# Editing a minibinder against a Corallococcus imm11 family protein

The site on this imm11 family protein from Corallococcus posed a mixed chemical problem. Its loops and a short helical stretch presented hydrophobic side chains and open backbone groups among charges of both signs. A binder had to cover the greasy parts without stranding a charge or a hydrogen-bonding group.

Target sequence: MSKYFMLECTAPEDWDDPALIEGIAPPDGEDSWRFGRRFKSPPMEPVKVTLHADYGIQIEEFWNVDTLLMTRRLHAALLAAGVGNLNVYDAVISHAARDFVSHDYVVCNLVGVVSAANMNESAVVGGSRDGLIDTDFESVSIDESKTRGALMFRLAENTSAVVVHASVKEYLLAQGFDMLTFVPPEDWMG

Starting binder, 66 residues: MAIKRTLKELIEILEENGELTAIADNGKEIKIYDDIEFLEAAAKKGWKFVLYKPDGEEIYYEYEEE

The two are predicted to dock like this:
């Protein structure tokens, strides 16, 4: 049984007005949401998120869109599950073409990019020749001996992968987060 | 101000502290817990390292060939 899963989110099929978020710029003075580094210049105001004008206002529970955008409920559940490496900031969501505002979400800087892939057991299809970072995967093998039991982290070898421990998965499922998808690493392509 | 260290010394720092952070050329900070192969490869690429201590102190290291 896998100890780790990639955290994703899937909109329900019966949504007829789903939103689109294409990306969220890092705060002024910061390079990226994905660098695993505490911000030197954290945002002092709510982070503005604009839903795409051509899409709707039904918003998924969790978004991996440069930052980790999630409901306040999901963030609280991650804290309750023991995840301690999220720097959280308020978000304000508006729509480019409609009179819509939501304050139900936060953005999170995940301060935890961890070298954890077993590169010999993973299926690599592209990226850096040396295999250290920025690797494209057809399948991932997570080496539990490299993680020190970390509960949530970005995979150093491909930081688009947000990885959670099985204990976090079990807790979130028990709390009823039905929109979340926990992808076995061997099924994950990035 | 980075302190020069050999690979053996970087491994000792990792083992003594339970983690060491590599700073990649593009600025990503990678936590290394037990991945000695990753540590060695990062050092040979010339990446810098930082130890984040519980008291908030940050100690920077550079790899120095023997």
């Amino acid at each position: 049984m896998s100890k780790y899963f990639m955290l994703e989110c899937t909109a329900p099929e019966d949504w007829d007005d789903p939103a689109l978020i294409e990306g969220i710029a890092p705060p002024d003075g910061e390079d990226s949401w994905r660098f695993g580094r505490r911000f030197k210049s954290p945002p002092m105001e709510p982070v503005k998120v604009t839903l795409h004008a051509d899409y709707g206002i039904q918003i998924e529970e969790f978004w991996n869109v440069d930052t980790l955008l999630m409901t306040r409920r999901l963030h609280a559940a991650l804290l309750a599950a023991g995840v301690g490496n999220l720097n959280v900031y308020d978000a304000v969501i508006s729509h480019a073409a409609r009179d819509f505002v939501s304050h139900d979400y936060v953005v999170c800087n995940l301060v935890g990019v961890v070298s954890a892939a077993n590169m010999n057991e993973s299926a690599v299809v592209g990226g850096s020749r040396d295999g250290l970072i920025d690797t494209d995967f057809e399948s991932v093998s997570i080496d539990e001996s490299k993680t020190r039991g970390a509960l949530m982290f970005r995979l150093a070898e491909n930081t688009s992968a947000v990885v959670v421990h099985a204990s976090v998965k079990e807790y979130l499922l028990a709390q009823g987060f039905d929109m979340l998808t926990f992808v076995p690493p061997e099924d994950w392509m990035g | 101000m980075a302190i020069k260290r050999t690979l053996k010394e970087l491994i000792e720092i990792l083992e003594e502290n339970g983690e060491l952070t590599a700073i990649a050329d593009n600025g990503k900070e990678i936590k290394i817990y037990d991945d000695i192969e990753f540590l060695e490869a990062a050092a040979k690429k010339g990446w810098k390292f930082v130890l984040y201590k519980p008291d908030g102190e940050e100690i920077y290291y550079e790899y120095e060939e023997e």

Every structure here was computed, and every effect on binding was a call based on how a model rated the interface, so nothing was measured. Each design was made from, and compared with, the leading design at that point, called the parent. Edited positions always belong to the binder.

## Design 1: A24->S + E29->H

A24 grazed target I133, while E29, in the binder's third strand, paired backbones with target F35 and lay against target R37. The resulting binder was predicted to be far looser than the parent. The model could not place it reliably, which left no contacts to explain the loss, and the starting binder remained the parent.

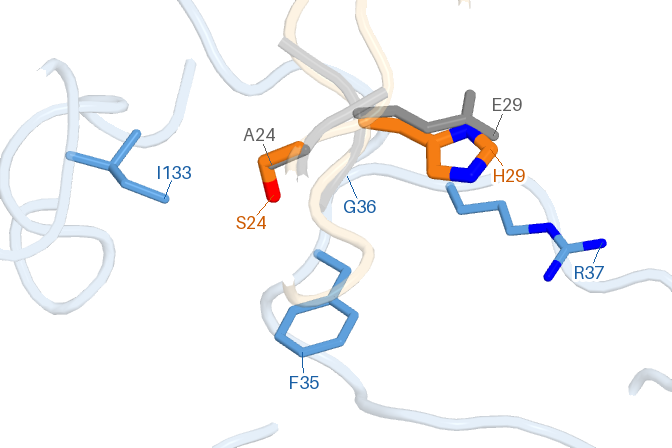
E29->H and A24->S near target F35, R37 and I133, with old side chains gray, new ones orange and target residues blue, as in all the close-ups. Throughout, dashed lines are the polar contacts of just the one model drawn; the discussion ignores those that don't recur across predictions.

## Design 2: K31->D + I32->P

K31, in the same strand, touched target G112 and made backbone hydrogen bonds with target V113 and S115. I32 only brushed S115. The model suggested that these edits left affinity far lower, with no dependable binding position. Proline lacks an amide hydrogen and may have distorted the strand, though the aspartate could also have contributed.

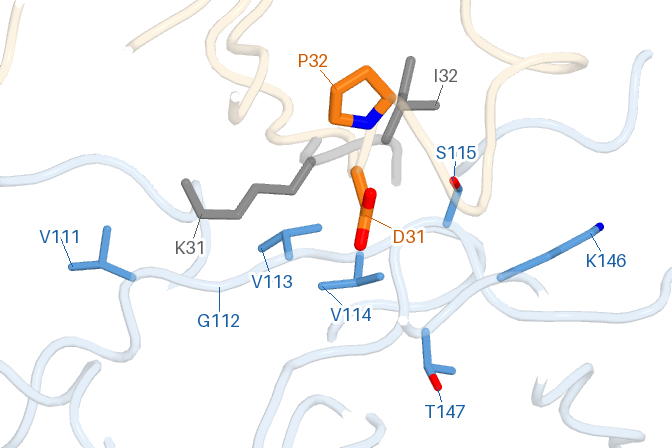
K31->D and I32->P, overlaid on the parent's pose, with target V111 through S115.

## Design 3: G27->L + D34->Y + F38->R

The backbone of G27 hydrogen-bonded to target R37. D34 skimmed target S145, K146 and R148, and F38, in the second helix, rested on target S115 and L132. These edits were expected to weaken binding greatly, and no trustworthy complex emerged. Leucine may have crowded the glycine position, or arginine may have suited the hydrophobic L132 poorly.

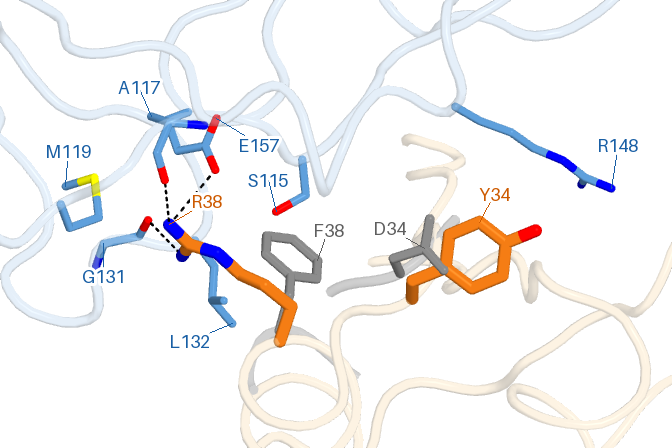
F38->R and D34->Y, with target S115, L132, R148 and E157.

## Design 4: K28->T + D35->N

K28 lay against target F35 and T159, hydrogen-bonded to T159 and formed a salt bridge with target D134. Binder D35, in a loop, hydrogen-bonded to target S115 and paired with target K146, but also sat near the negative target E157. My reading of the prediction was that these edits strengthened binding greatly, and this design became the parent.

T28 nestled against target F35 and V113. N35 kept the S115 hydrogen bond, added one to that residue's backbone and still touched K146. Binder K31 gained a backbone hydrogen bond to S115 and Y33 reached K146, while I30 lost target I133.

Threonine favors strands and offers a methyl group to hydrophobic neighbors, and asparagine can donate hydrogen bonds without repelling E157. Either change could have outweighed the lost salt bridges.

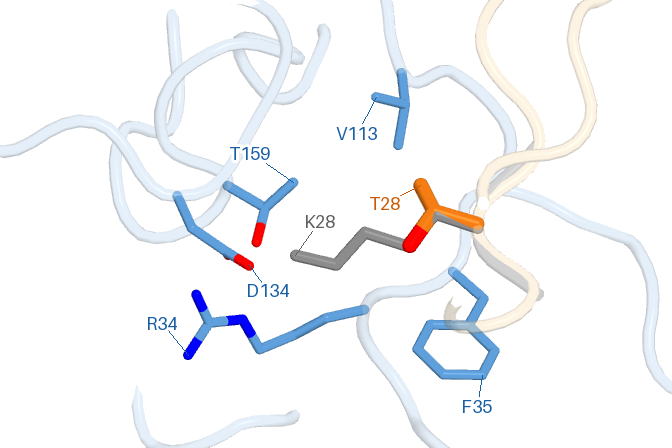
K28->T, with target F35, V113, D134 and T159.

## Design 5: I30->L + D34->S + F38->L

I30 sat against target S115 and A156, D34 lightly touched target S145 and K146, and F38 covered target S115 and L132. This combination gave a binder predicted to be much looser than the parent, with an uncertain placement. Both leucines preserved hydrophobicity, so shape may have mattered, although the serine's role was unresolved.

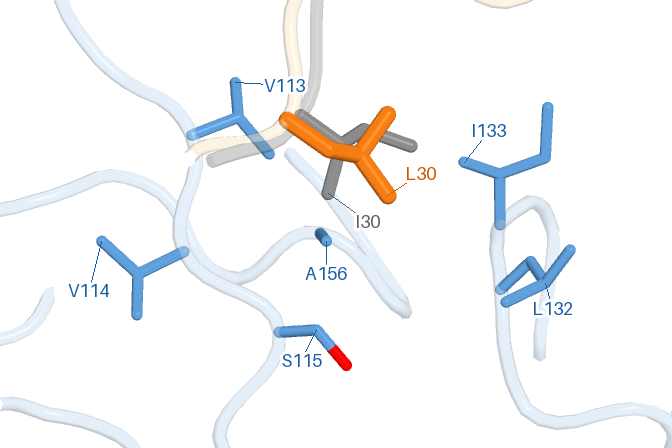
I30->L, with target V113, S115, I133 and A156.

## Design 6: Y33->H + F38->D

Y33, in the loop after the third strand, spread across target V114, K146, T147 and R148, while F38 lay on target S115 and L132. The model suggested that the pair left affinity lower than before.

H33 kept V114 and R148 and hydrogen-bonded to the K146 backbone, but lost T147. D38 still touched L132, hydrogen-bonded to S115 and formed a salt bridge with K146. Binder N35, however, lost its hydrogen bonds to S115, and K45 made less contact with target D130. The new polar bonds probably came at the expense of existing ones and of nonpolar coverage.

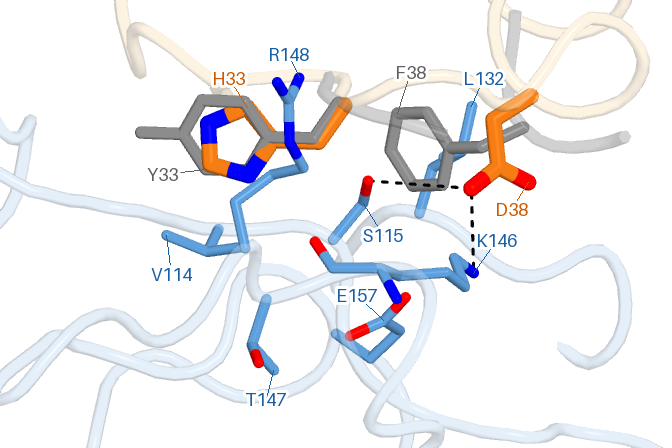
Y33->H and F38->D, with target V114, S115, L132, K146 and R148.

## Design 7: K31->M + W47->Y

K31 held target V113 and S115 through its backbone, and the loop residue W47 covered target L132 and I133. These edits were expected to leave binding about as it was, so the parent stayed.

M31 retained the backbone bonds and added contact with target G112 and V114. Y47 reached only L132, and binder K45 lost its salt bridge to target D130. Gains and losses may have cancelled. Lysine itself seemed dispensable at position 31, as would be expected for a contact made through the main chain.

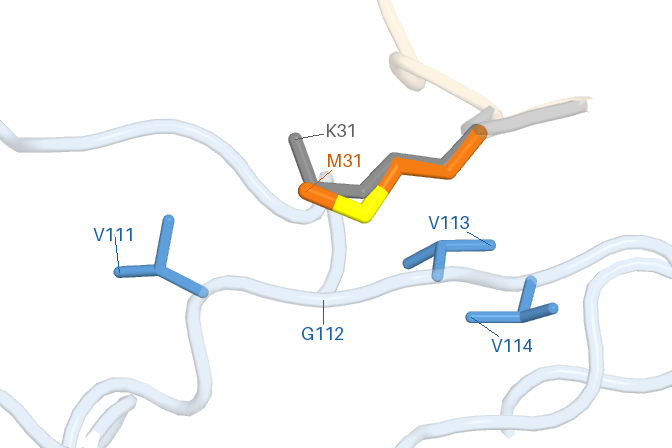
K31->M, with target V111, G112, V113 and V114.

## Design 8: G27->A + I32->V + A42->R

All three residues were marginal to the interface: G27 near target F35 and R37, I32 near target S115, and A42 near target L132. My guess from the modelling was that the edits sharply weakened binding, and no convincing pose was found. The sparse original contacts did not explain this, though a change in the binder's own packing was possible.

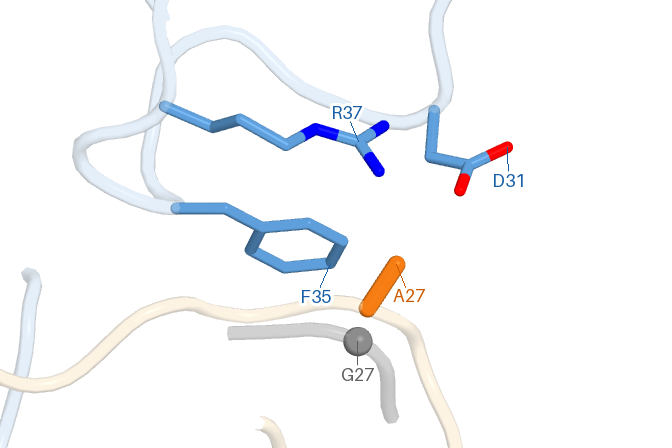
G27->A, with target D31, F35 and R37.

## Design 9: N26->D + I30->F + F38->L

N26, in the loop before the third strand, skirted target F35, I133 and D134. I30 met target S115 and A156, and F38 met target S115 and L132. The binder carrying these edits was computed to be far looser than the parent and could not be positioned with confidence. Phenylalanine may have overfilled position 30, but charge repulsion from D134 or the lost ring at 38 were also plausible.

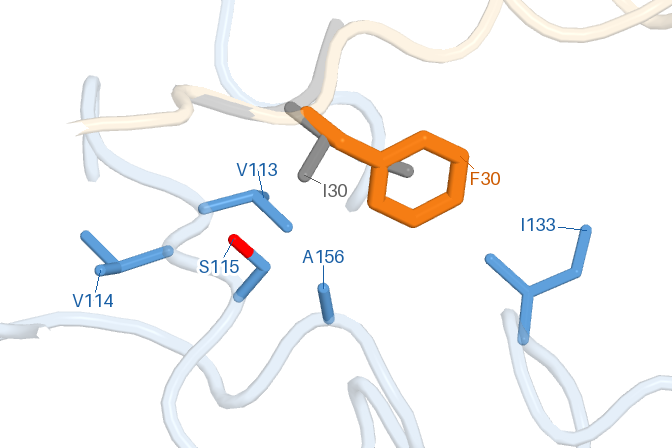
I30->F, overlaid on the parent's pose, with target V113, S115, I133 and A156.

## Design 10: E29->F + E40->K + Y60->E

E29 paired backbones with target F35 and leaned on target R37. Neither E40, in the second helix, nor Y60, in the fifth strand, touched the target consistently. The model suggested that these edits left affinity higher, and this design became the parent.

F29 kept the same contacts, and K40 and E60 stayed off the interface. Nearby, binder A24 and N26 settled against target I133, and N26 hydrogen-bonded to target D134. An aromatic face can stack favorably on arginine, and phenylalanine suits strands, but the two remote edits might also have contributed.

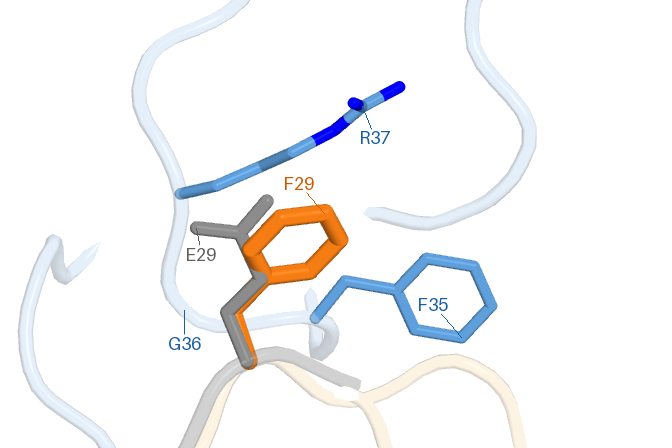
E29->F, with target F35, G36 and R37.

## Design 11: Y33->A + D34->F

Y33 spanned target V114, K146, T147 and R148, whereas D34 only grazed target S145 and K146. The pair was expected to weaken binding. A33 retained only R148, which F34 also touched. A ring placed next door apparently could not replace the tyrosine's broad coverage.

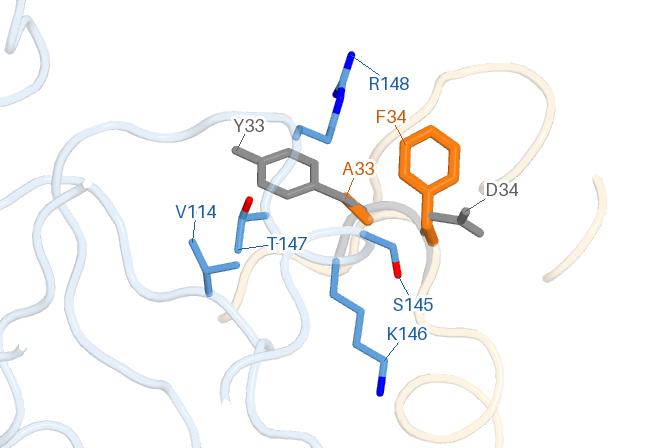
Y33->A and D34->F, with target V114 and S145 through R148.

## Design 12: N26->D + F29->R + F38->S

N26 touched target I133 and hydrogen-bonded to target D134. F29 lay along target F35 and R37, and F38 rested on target S115 and L132. I took the prediction to mean much weaker binding, and the model found no reliable arrangement. Like charges would have faced both D134 and R37, and serine would have left L132 less covered, any of which could have hurt.

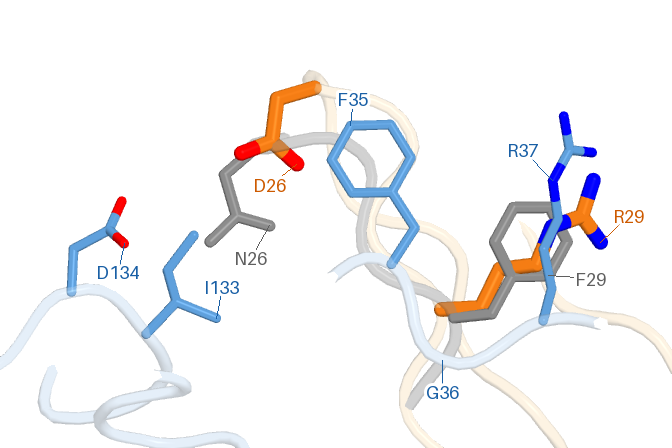
F29->R and N26->D, overlaid on the parent's pose, with target F35, R37, I133 and D134.

## Design 13: N26->D + F29->I + A41->K

N26 engaged target I133 and D134, F29 engaged target F35 and R37, and the helical A41 touched target L132. The resulting binder was predicted to be looser than the parent.

I29 preserved the contacts of F29, and K41 kept L132 while hydrogen-bonding to the backbone of target D130. D26 lost the asparagine's contacts and put its negative charge beside D134. Binder A24 also slipped off I133, and I30 off target S115. Repulsion at position 26 was a likely contributor, though it was not tested alone.

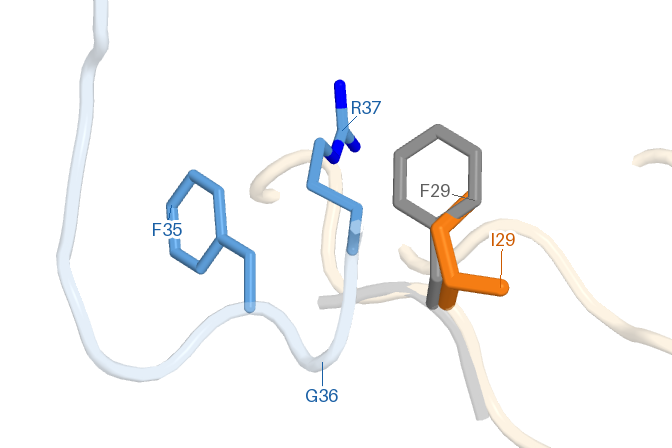
F29->I, with target F35, G36 and R37.

## Design 14: F29->Y + K31->W + Y33->L

F29 and K31 paired with the target backbone, the former at F35 and the latter at V113 and S115. Y33 covered target V114 and K146 through R148. The model suggested that these edits left affinity lower.

Y29 kept its predecessor's contacts. W31 added target G112 and V114 and held on to V113, but lost the backbone bonds to S115. L33 lost K146, while binder D34 gained a salt bridge to R148. Methionine had reached the same residues without giving up S115, so tryptophan's bulk may have pried the strand away, with the smaller residue at 33 perhaps adding to the loss.

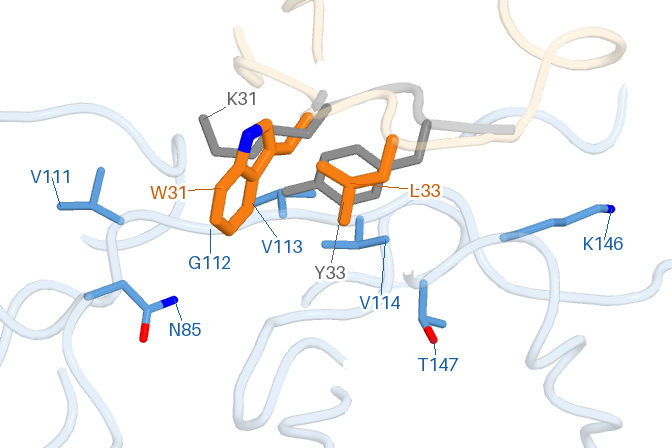
K31->W and Y33->L, with target G112, V113, V114, K146 and T147.

## Design 15: G18->S + E19->K

Both loop residues engaged target R148, G18 through a backbone hydrogen bond and E19 through a salt bridge. These edits were expected to weaken binding severely, and the complex was poorly defined. Lysine probably turned attraction into repulsion, and serine may have resisted a backbone shape open to glycine.

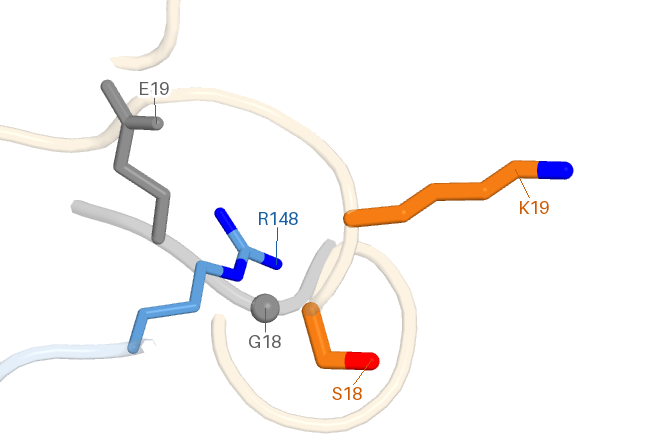
G18->S and E19->K, overlaid on the parent's pose, with target R148.

## Design 16: I32->Y + A42->T

I32 made glancing contact with target S115, as A42 did with target L132. My reading of the model was that the pair greatly weakened binding, leaving no credible pose. These slight contacts offered no explanation, but both larger side chains could have disturbed the binder's fold.

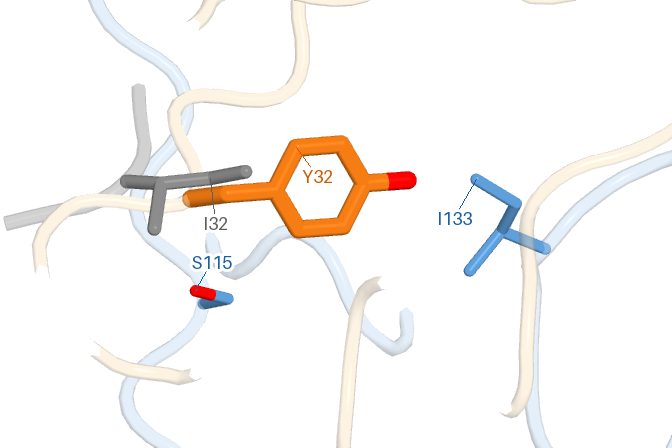
I32->Y, with target S115 and I133.

## Design 17: A24->P + I30->G

A24, in the second strand, touched target I133, and I30 sat against target S115 and A156. The edited binder was predicted to be far looser than the parent, without a dependable placement. Proline and glycine both tend to destabilize strands, and glycine also removed a contacting side chain.

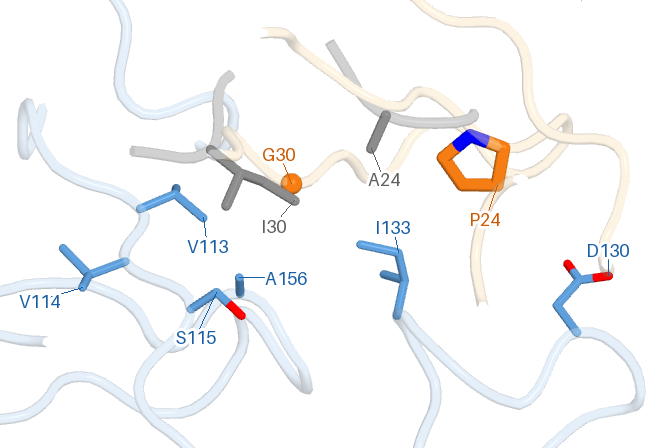
I30->G and A24->P, with target V113, S115, I133 and A156.

## The resulting binder

Design 10 was the best overall, carrying K28->T + D35->N + E29->F + E40->K + Y60->E. Its interface was modelled with confidence, and its predicted binding was far stronger than the starting binder's.

Final sequence: MAIKRTLKELIEILEENGELTAIADNGTFIKIYDNIEFLKAAAKKGWKFVLYKPDGEEIEYEYEEE

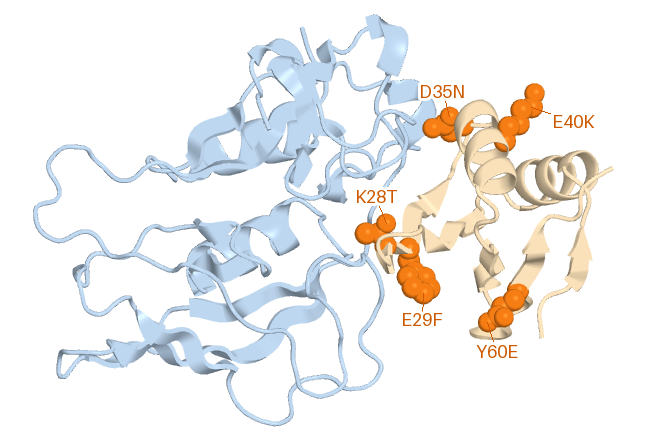
The whole final complex, with the target pale blue, the binder pale orange and side chains that differ from the start as orange spheres.

## What this target wanted

The predictions favored a binder strand whose backbone paired with target F35 at position 29 and with target V113 and S115 at position 31. The preferred strand carried threonine at 28, phenylalanine against target R37 at 29, isoleucine at 30, and a flexible lysine or perhaps methionine at 31. Around it, binder Y33 covered target V114 and K146 through R148, while A24, F38, A41 and W47 gave nonpolar cover to target L132 and I133.

Neutral amides were favored at binder positions 26 and 35, near the target's acidic D134 and E157. Complementary charges remained at the rim, with binder E19 facing target R148 beside the G18 backbone bond, and binder K45 facing target D130.

The predictions argued against like charges across the interface, proline or glycine substitutions in the strands, and giving up the large rings at 33 and 38. Added salt bridges did not rescue designs that lost hydrogen bonds to target S115, and lightly contacting positions such as 27, 32 and 42 were not safe to vary freely. Because edits always came in groups, each single-position preference remained an inference.